Researcher: The target is a DUF1653 domain-containing protein from Eubacteriales: MNGQLPVWYLIQRENKIIQDRGIRMNRQNEHTGIGPGTIVRHFKRETLSAEEKKTNRYLYVVRDMAHHTETGELLVIYQALYEEFGTFARPAEMFFSEVDRVKYPEIRQRMRFEAVSS

The starting minibinder is: MTFEEEFERKLIERLAILLHIQQNGLPEAAANHAEKLGPYIERWAAERERRGLGESSEDSRQEKEEHERMAAEARRRAEAAAQ

Structure prediction before any mutation:
Amino acid sequence: MNGQLPVWYLIQRENKIIQDRGIRMNRQNEHTGIGPGTIVRHFKRETLSAEEKKTNRYLYVVRDMAHHTETGELLVIYQALYEEFGTFARPAEMFFSEVDRVKYPEIRQRMRFEAVSS
Amino acid sequence: MTFEEEFERKLIERLAILLHIQQNGLPEAAANHAEKLGPYIERWAAERERRGLGESSEDSRQEKEEHERMAAEARRRAEAAAQ
């Protein structure tokens, strides 16, 4: 840090890495429109009270896509925008799947994760 | 890697995420994120002081003030968008 690039430069550089991954992956995966850099909501966000919606609970940013070395499965790497900002991995097949209507008949959101906008 | 280095890298990442949320036109989410970071930055500064690892007090103060400005601006944008 001392004698290095200023903190705001490091922040901008990290932000650009996120943006560059999103642009590249979005062009390669037009069917979903969700890739690195995309901010998504999990379907449980619609179950939150008005007070809880004043937080980012159940919002995530997709960080990357990776292949599981043992199974070959494509994994979505995503990070919570709430609590301790945990990073998670989920098989893409499950990440991009529809909400289980038997288990959650009251949920209006169709996909387990949907882009929040832009 | 030290506690200090790991914590600083996480802070930079979280602030970079804040800018990304703002650039995606999500003012409420940006305000929520920025406001969560204030207590985190304060906890960081307190832990460094407790461990005797303090940076220049001027550098730490400038970072805190910059974050406070960013959070206040994010909240103002969110409130304006909700009108």

Modeller: All structures and effects on binding here come from structure prediction, not laboratory measurement.

Researcher: Binder Gln23 hydrogen-bonds to target Asn15 and Gln19, and binder Asn32 to target Asn56 and the backbone of Lys54 and Thr55. Does Gln23→Glu with Asn32→Arg cost us any binding?

Modeller: Yes, predicted binding weakens, and the mutant has no reliable placement. Charged side chains may fit poorly where neutral amides form hydrogen bonds.

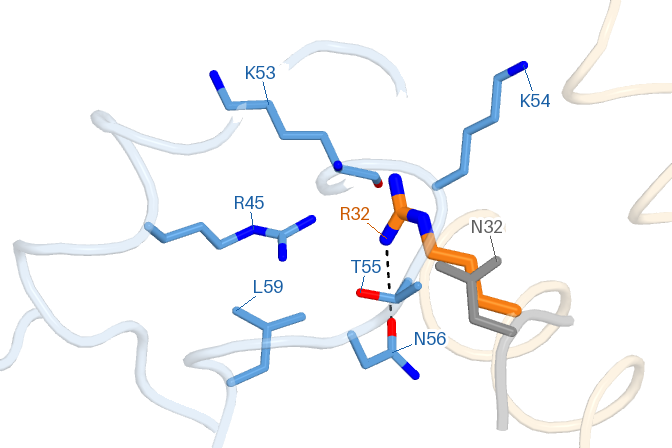
Asn32→Arg near target Lys54, Thr55 and Asn56, with the old side chain gray, the new one orange and target residues blue. Throughout, dashed lines are the polar contacts of just the one model drawn; some don't hold up in repeat predictions, and the text doesn't count them.

Researcher: Binder Glu13 forms a salt bridge with target Arg63, Arg14 touches target Glu84 and Phe85, and Ile21 rests against target Ile39 and Leu81. Is the Glu13→Tyr, Arg14→Asn, Ile21→Phe mutant worse than the parent sequence?

Modeller: Yes, it is predicted to be worse, and its position is uncertain. Losing the salt bridge or crowding the isoleucine's site could be responsible.

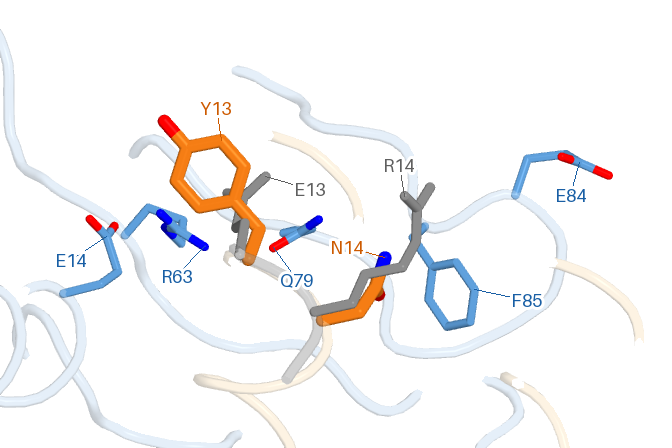
Glu13→Tyr and Arg14→Asn with target Arg63, Glu84 and Phe85.

Researcher: Binder His33, like Arg14, leans on target Phe85, while Glu13 pairs with target Arg63. Do Glu13→Asp, Arg14→Glu and His33→Tyr gain affinity?

Modeller: No, predicted affinity is about unchanged, though the binder sits differently. Its Asp13 pairs with target Arg21, while its Glu14 and Tyr33 engage target Arg63, perhaps compensating for the old contacts. The parent sequence stays.

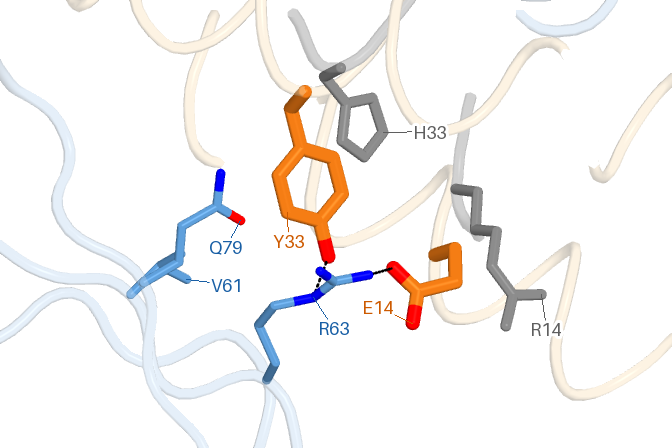
His33→Tyr and Arg14→Glu near target Val61, Arg63 and Gln79, with the old binder overlaid on the new pose.

Researcher: Evaluate Arg14→Trp alone, replacing the arginine that touches target Phe85 and bonds to the backbone of target Glu84.

Modeller: It probably matches the parent sequence and is not kept. Its modelled placement is too uncertain for contacts to explain why.

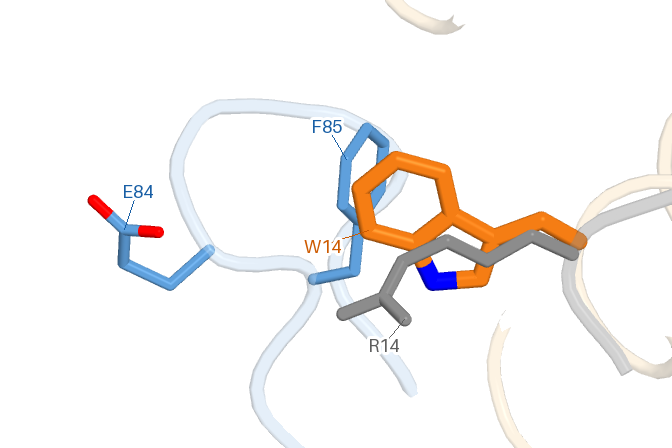
Arg14→Trp beside target Glu84 and Phe85.

Researcher: Binder Leu19 lies against target Ile11. If we make Leu19→Tyr, do we lose affinity?

Modeller: No, predicted affinity holds. The tyrosine meets target Asn15, while binder Gln23 loses its hydrogen bonds to target Asn15 and Gln19. The trade seems even, and leucine stays.

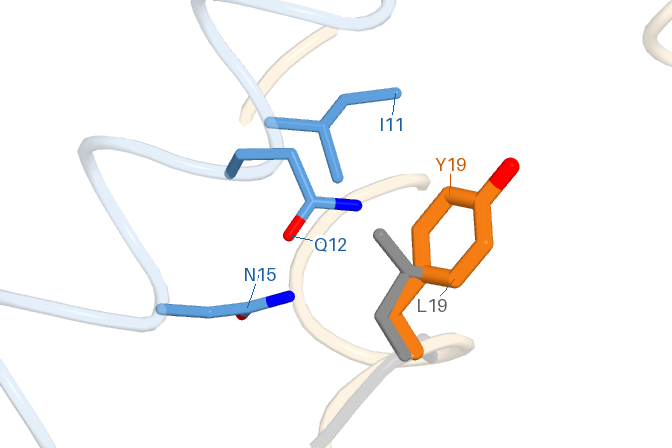
Leu19→Tyr with target Ile11, Gln12 and Asn15.

Researcher: Binder Arg14 contacts target Glu84 and Phe85, while Asn32 and the Ala29 backbone bond to target Asn56. Do Arg14→Val, Ala29→Ser and Asn32→Gln cost us anything?

Modeller: Yes, computed binding falls, with no dependable docking arrangement. Glutamine keeps the amide but may be too long for this target loop; the other edits could also contribute.

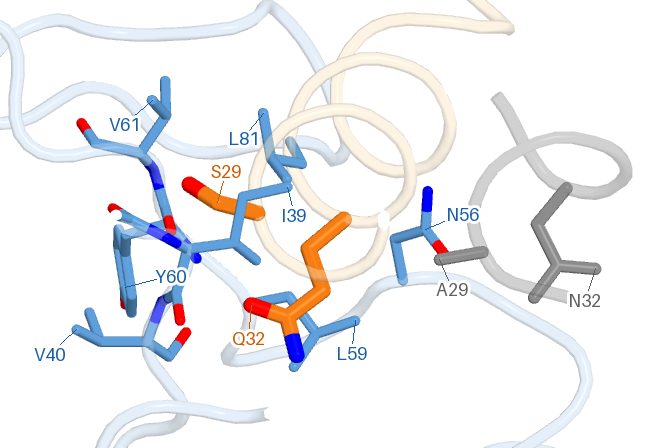
Asn32→Gln and Ala29→Ser near target Asn56 and Leu59, with the mutant overlaid on the earlier pose.

Researcher: Binder Leu15 touches target Ile11, Gln23 bonds to target Asn15 and Gln19, and Asn32 holds the target's Lys54–Asn56 loop. Is the Leu15→Gln, Gln23→Leu, Asn32→Tyr mutant a worse binder?

Modeller: Yes, it is predicted to be worse, and no clear pose emerges. Putting a polar group against isoleucine while removing hydrogen-bonding amides plausibly mismatches both kinds of surface.

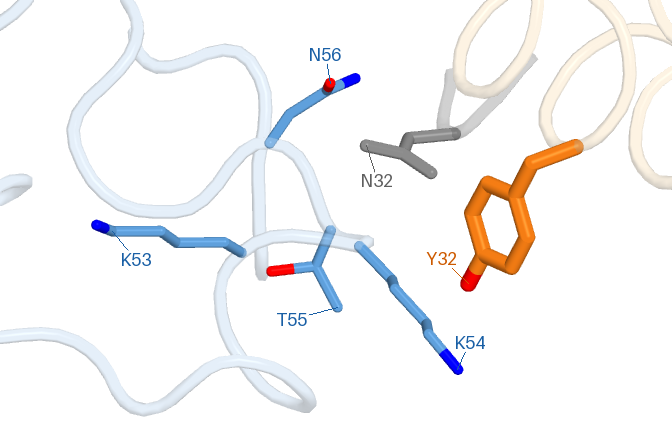
Asn32→Tyr beside target Lys54, Thr55 and Asn56.

Researcher: Binder Tyr40, in the second helix, makes no consistent target contact. Is Tyr40→Trp a gain-of-affinity edit?

Modeller: Yes, predicted affinity improves greatly. Tryptophan lies against target Glu84 and Phe85, so its larger ring probably spans a gap that tyrosine cannot. Nearby, binder Arg43 gains a hydrogen bond to the backbone of target Glu83, and binder Arg14 shifts its bond from the backbone of target Glu84 to that of Phe85. This mutant becomes the parent sequence.

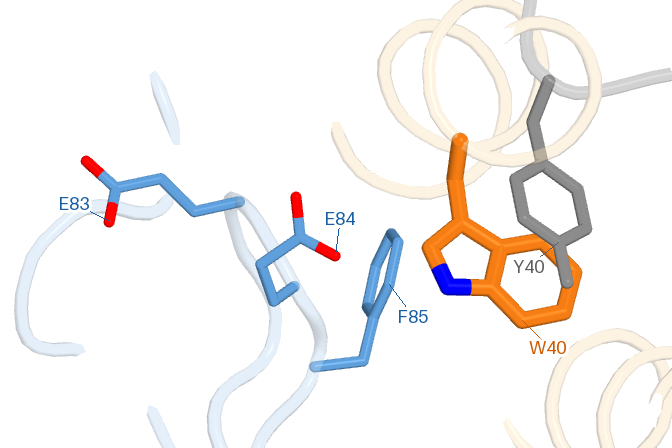
Tyr40→Trp with target Glu83, Glu84 and Phe85.

Researcher: Binder Arg14 and Leu37 both touch target Phe85, and the Ala29 backbone bonds to target Asn56. Evaluate Arg14→Met, Ala29→Tyr and Leu37→Ile together.

Modeller: The mutant probably underperforms the parent sequence. Tyr29 reaches target Leu59 and Val116, but Ile37 loses contact with target Phe85, and Met14 cannot bond to that residue's backbone. Those losses may outweigh the added packing.

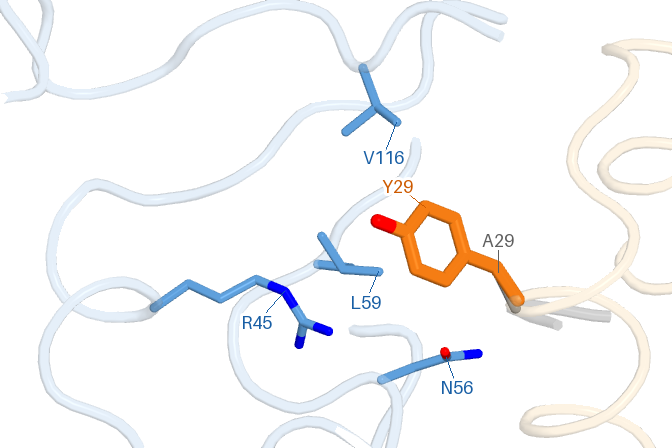
Ala29→Tyr with target Asn56, Leu59 and Val116.

Researcher: Binder Asn32 bonds to target Lys54 and Asn56, and His33 touches target Phe85. If we make Asn32→Thr and His33→Met, do we lose affinity?

Modeller: Yes, predicted affinity falls sharply, and the binder cannot be placed with confidence. Threonine may not reproduce the amide's bonds. Every mutant replacing Asn32 so far fares worse, though none changes it alone.

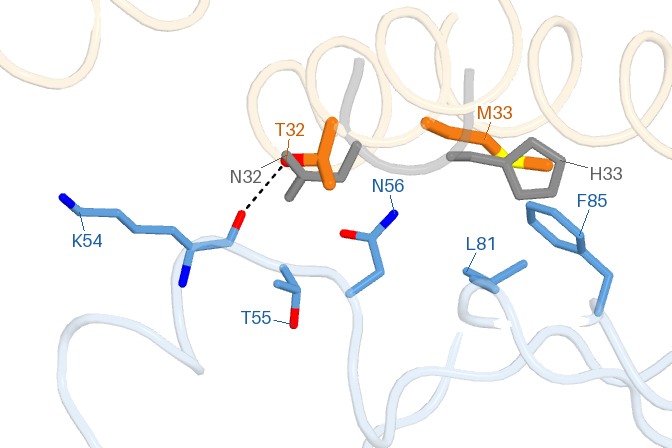
Asn32→Thr and His33→Met near target Lys54, Asn56 and Phe85.

Researcher: Binder Ala16 touches target Glu14 and Asn15, His20 meets target Ile18 and bonds to the backbone of target Gly37, and Glu63 touches target Val7. Do Ala16→Gly, His20→Asn and Glu63→Leu cost us binding?

Modeller: Yes, modelled binding drops. Leu63 covers target Val7 and Ile11, but binder Gly16 and Asn20 only graze the surface. Shrinking both probably leaves the first helix loosely packed.

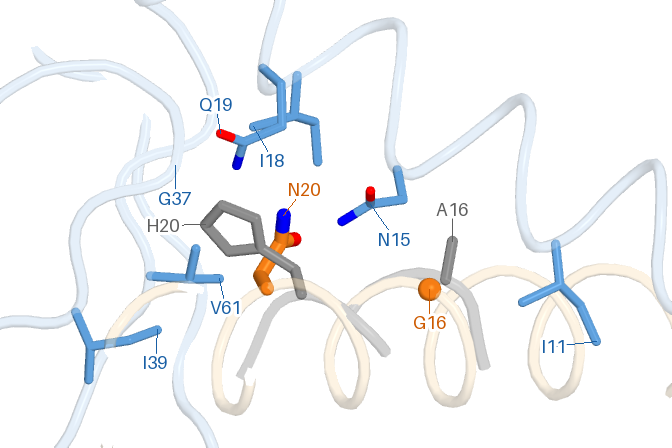
His20→Asn and Ala16→Gly near target Asn15, Ile18 and Gly37.

Researcher: Binder Leu19 now touches target Asn15, the Ala29 backbone bonds to target Asn56, and Arg43 engages target Glu83 and Glu84. Is the Leu19→Ser, Ala29→Ile, Arg43→Lys mutant worse than the parent sequence?

Modeller: No, it is predicted to be better, and all three edits carry forward. Ser19 hydrogen-bonds to target Asn15, Lys43 keeps the salt bridge to target Glu84, and Ile29 retains its backbone bond while reaching target Leu59. That hydrophobic contact may help, though its effect is not isolated.

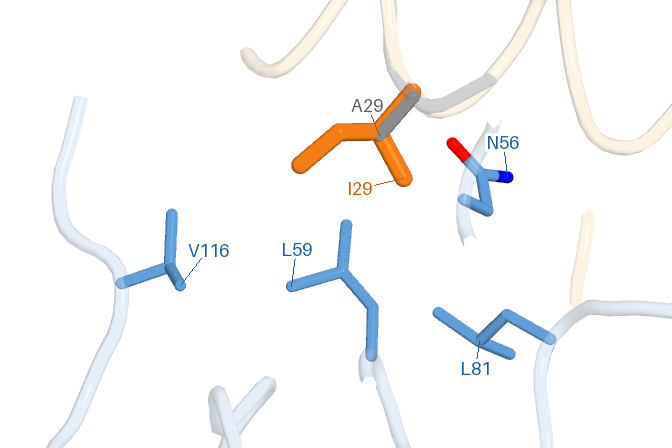
Ala29→Ile with target Asn56, Leu59, Leu81 and Val116.

Researcher: Binder Leu26, in a loop, rests on target Ile39 and Ser118, while Glu28 just brushes target Lys54. Does Leu26→Ala with Glu28→Leu gain affinity?

Modeller: No, it greatly reduces predicted affinity and leaves the pose unresolved. Since the glutamate makes so little contact, losing the leucine's hydrophobic anchor is the likelier cause.

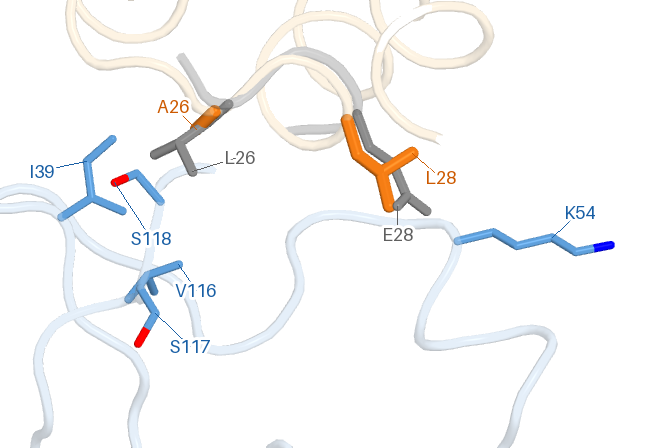
Leu26→Ala and Glu28→Leu near target Ile39, Lys54 and Ser118.

Researcher: Evaluate the reversal Ser19→Leu, which removes the serine's hydrogen bond to target Asn15.

Modeller: It probably matches the parent sequence, so serine stays. Leucine rests against target Asn15, and binder Gln23 regains its bond there. This suggests the earlier gain owes more to Ile29, Lys43 or both.

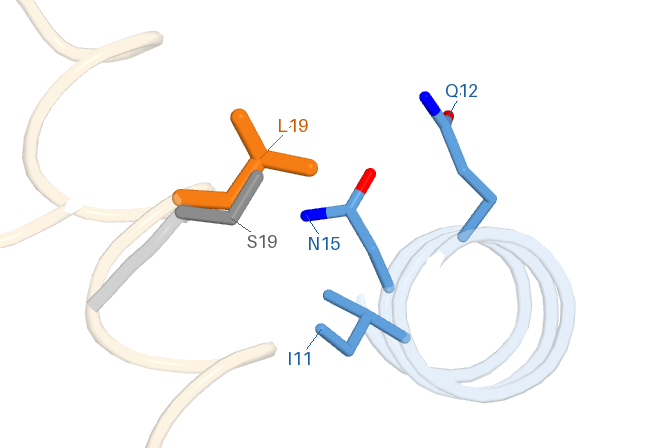
Ser19→Leu with target Ile11, Gln12 and Asn15.

Researcher: Binder His20 sits against target Gly37 and bonds to its backbone. If we make His20→Phe, do we lose affinity?

Modeller: Yes, predicted affinity falls steeply. Phenylalanine touches target Asn15, Ile18, Gln19, Gly37 and Val61, but its ring cannot make that hydrogen bond. Binder Glu13 also loses its salt bridge to target Arg63, and Arg14 its bond to target Phe85. Broader packing apparently cannot replace a well-placed polar ring.

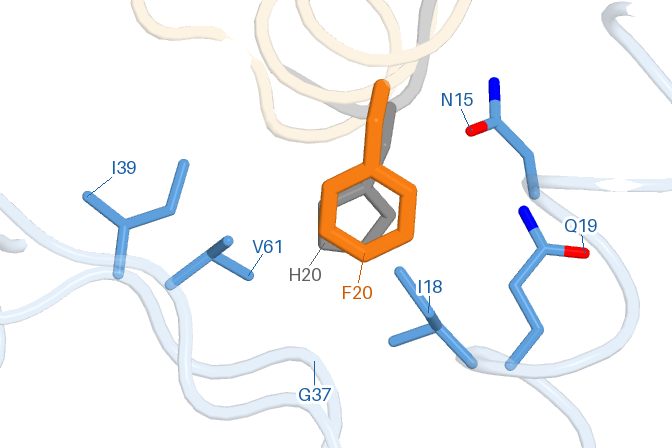
His20→Phe among target Asn15, Ile18, Gly37 and Val61.

Researcher: Binder Lys36 scarcely reaches target Phe85, and Glu63, in the third helix, touches target Val7. Do Lys36→Ala and Glu63→Leu cost us anything?

Modeller: No, predicted binding improves, and both join the parent sequence. Ala36 settles against target Phe85, and Leu63 against target Val7 and Ile11. Nonpolar side chains probably suit these patches better than charged ones. Leu63 also appears in a weaker mutant, where the accompanying edits may have masked a benefit.

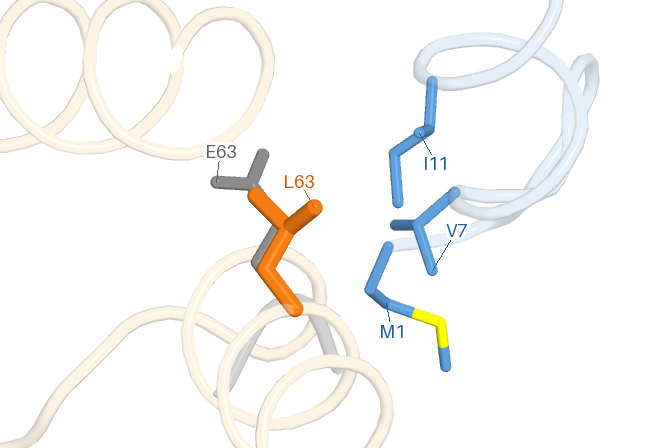
Glu63→Leu with target Met1, Val7 and Ile11.

Researcher: Binder Asp59 now touches target Val7. Is the Asp59→Ile mutant worse at binding?

Modeller: No, it is predicted to be equivalent, and aspartate stays. Isoleucine only skims target Val7, so it probably buries too little surface to help.

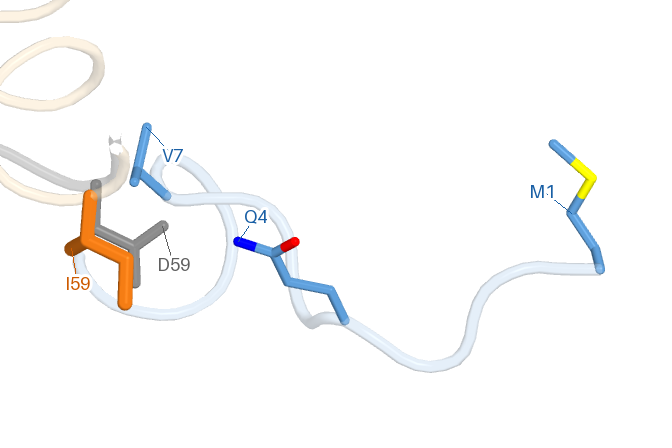
Asp59→Ile near target Met1, Gln4 and Val7.

Researcher: Binder Arg14 lies on target Phe85 and bonds to its backbone. Is Arg14→Tyr a gain-of-affinity edit?

Modeller: No, predicted affinity is essentially unchanged, and arginine stays. Tyrosine keeps the packing without the hydrogen bond, suggesting that bond is dispensable.

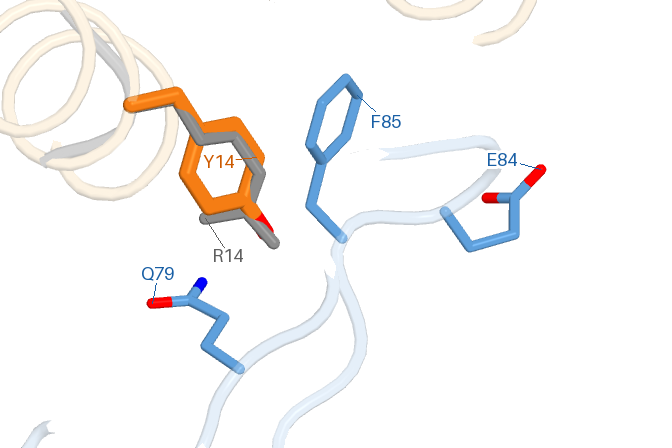
Arg14→Tyr with target Gln79, Glu84 and Phe85.

Researcher: Which design is best overall?

Modeller: The one carrying Leu19→Ser, Ala29→Ile, Lys36→Ala, Tyr40→Trp, Arg43→Lys and Glu63→Leu has a confidently modelled interface and is predicted to bind far better than the start: MTFEEEFERKLIERLAILSHIQQNGLPEIAANHAEALGPWIEKWAAERERRGLGESSEDSRQLKEEHERMAAEARRRAEAAAQ

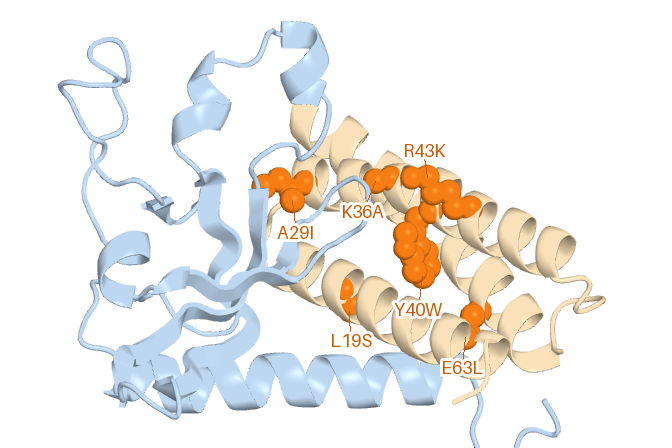
The final complex, with the target pale blue, the binder pale orange and side chains that differ from the start as orange spheres.

Researcher: What does this target want from a binder?

Modeller: The predictions favor enclosing target Phe85, most clearly with tryptophan at binder position 40, alongside His33, Ala36 and Leu37. On evidence from combined edits, they also favor hydrophobic side chains elsewhere: Leu26 on target Ile39, Ile29 on target Leu59, and Leu63 on target Val7 and Ile11.

The favored polar anchors are binder His20, bonding to the backbone of target Gly37, and probably Asn32 at the target's Lys54–Asn56 loop. The best design also keeps salt bridges from Glu13 to target Arg63 and from Lys43 to target Glu84. Binder positions 14, 19 and 59 tolerate the single edits tried.

The predictions argue against phenylalanine at binder position 20 and, less directly, against replacing Asn32 or shrinking Ala16, His20 or Leu26.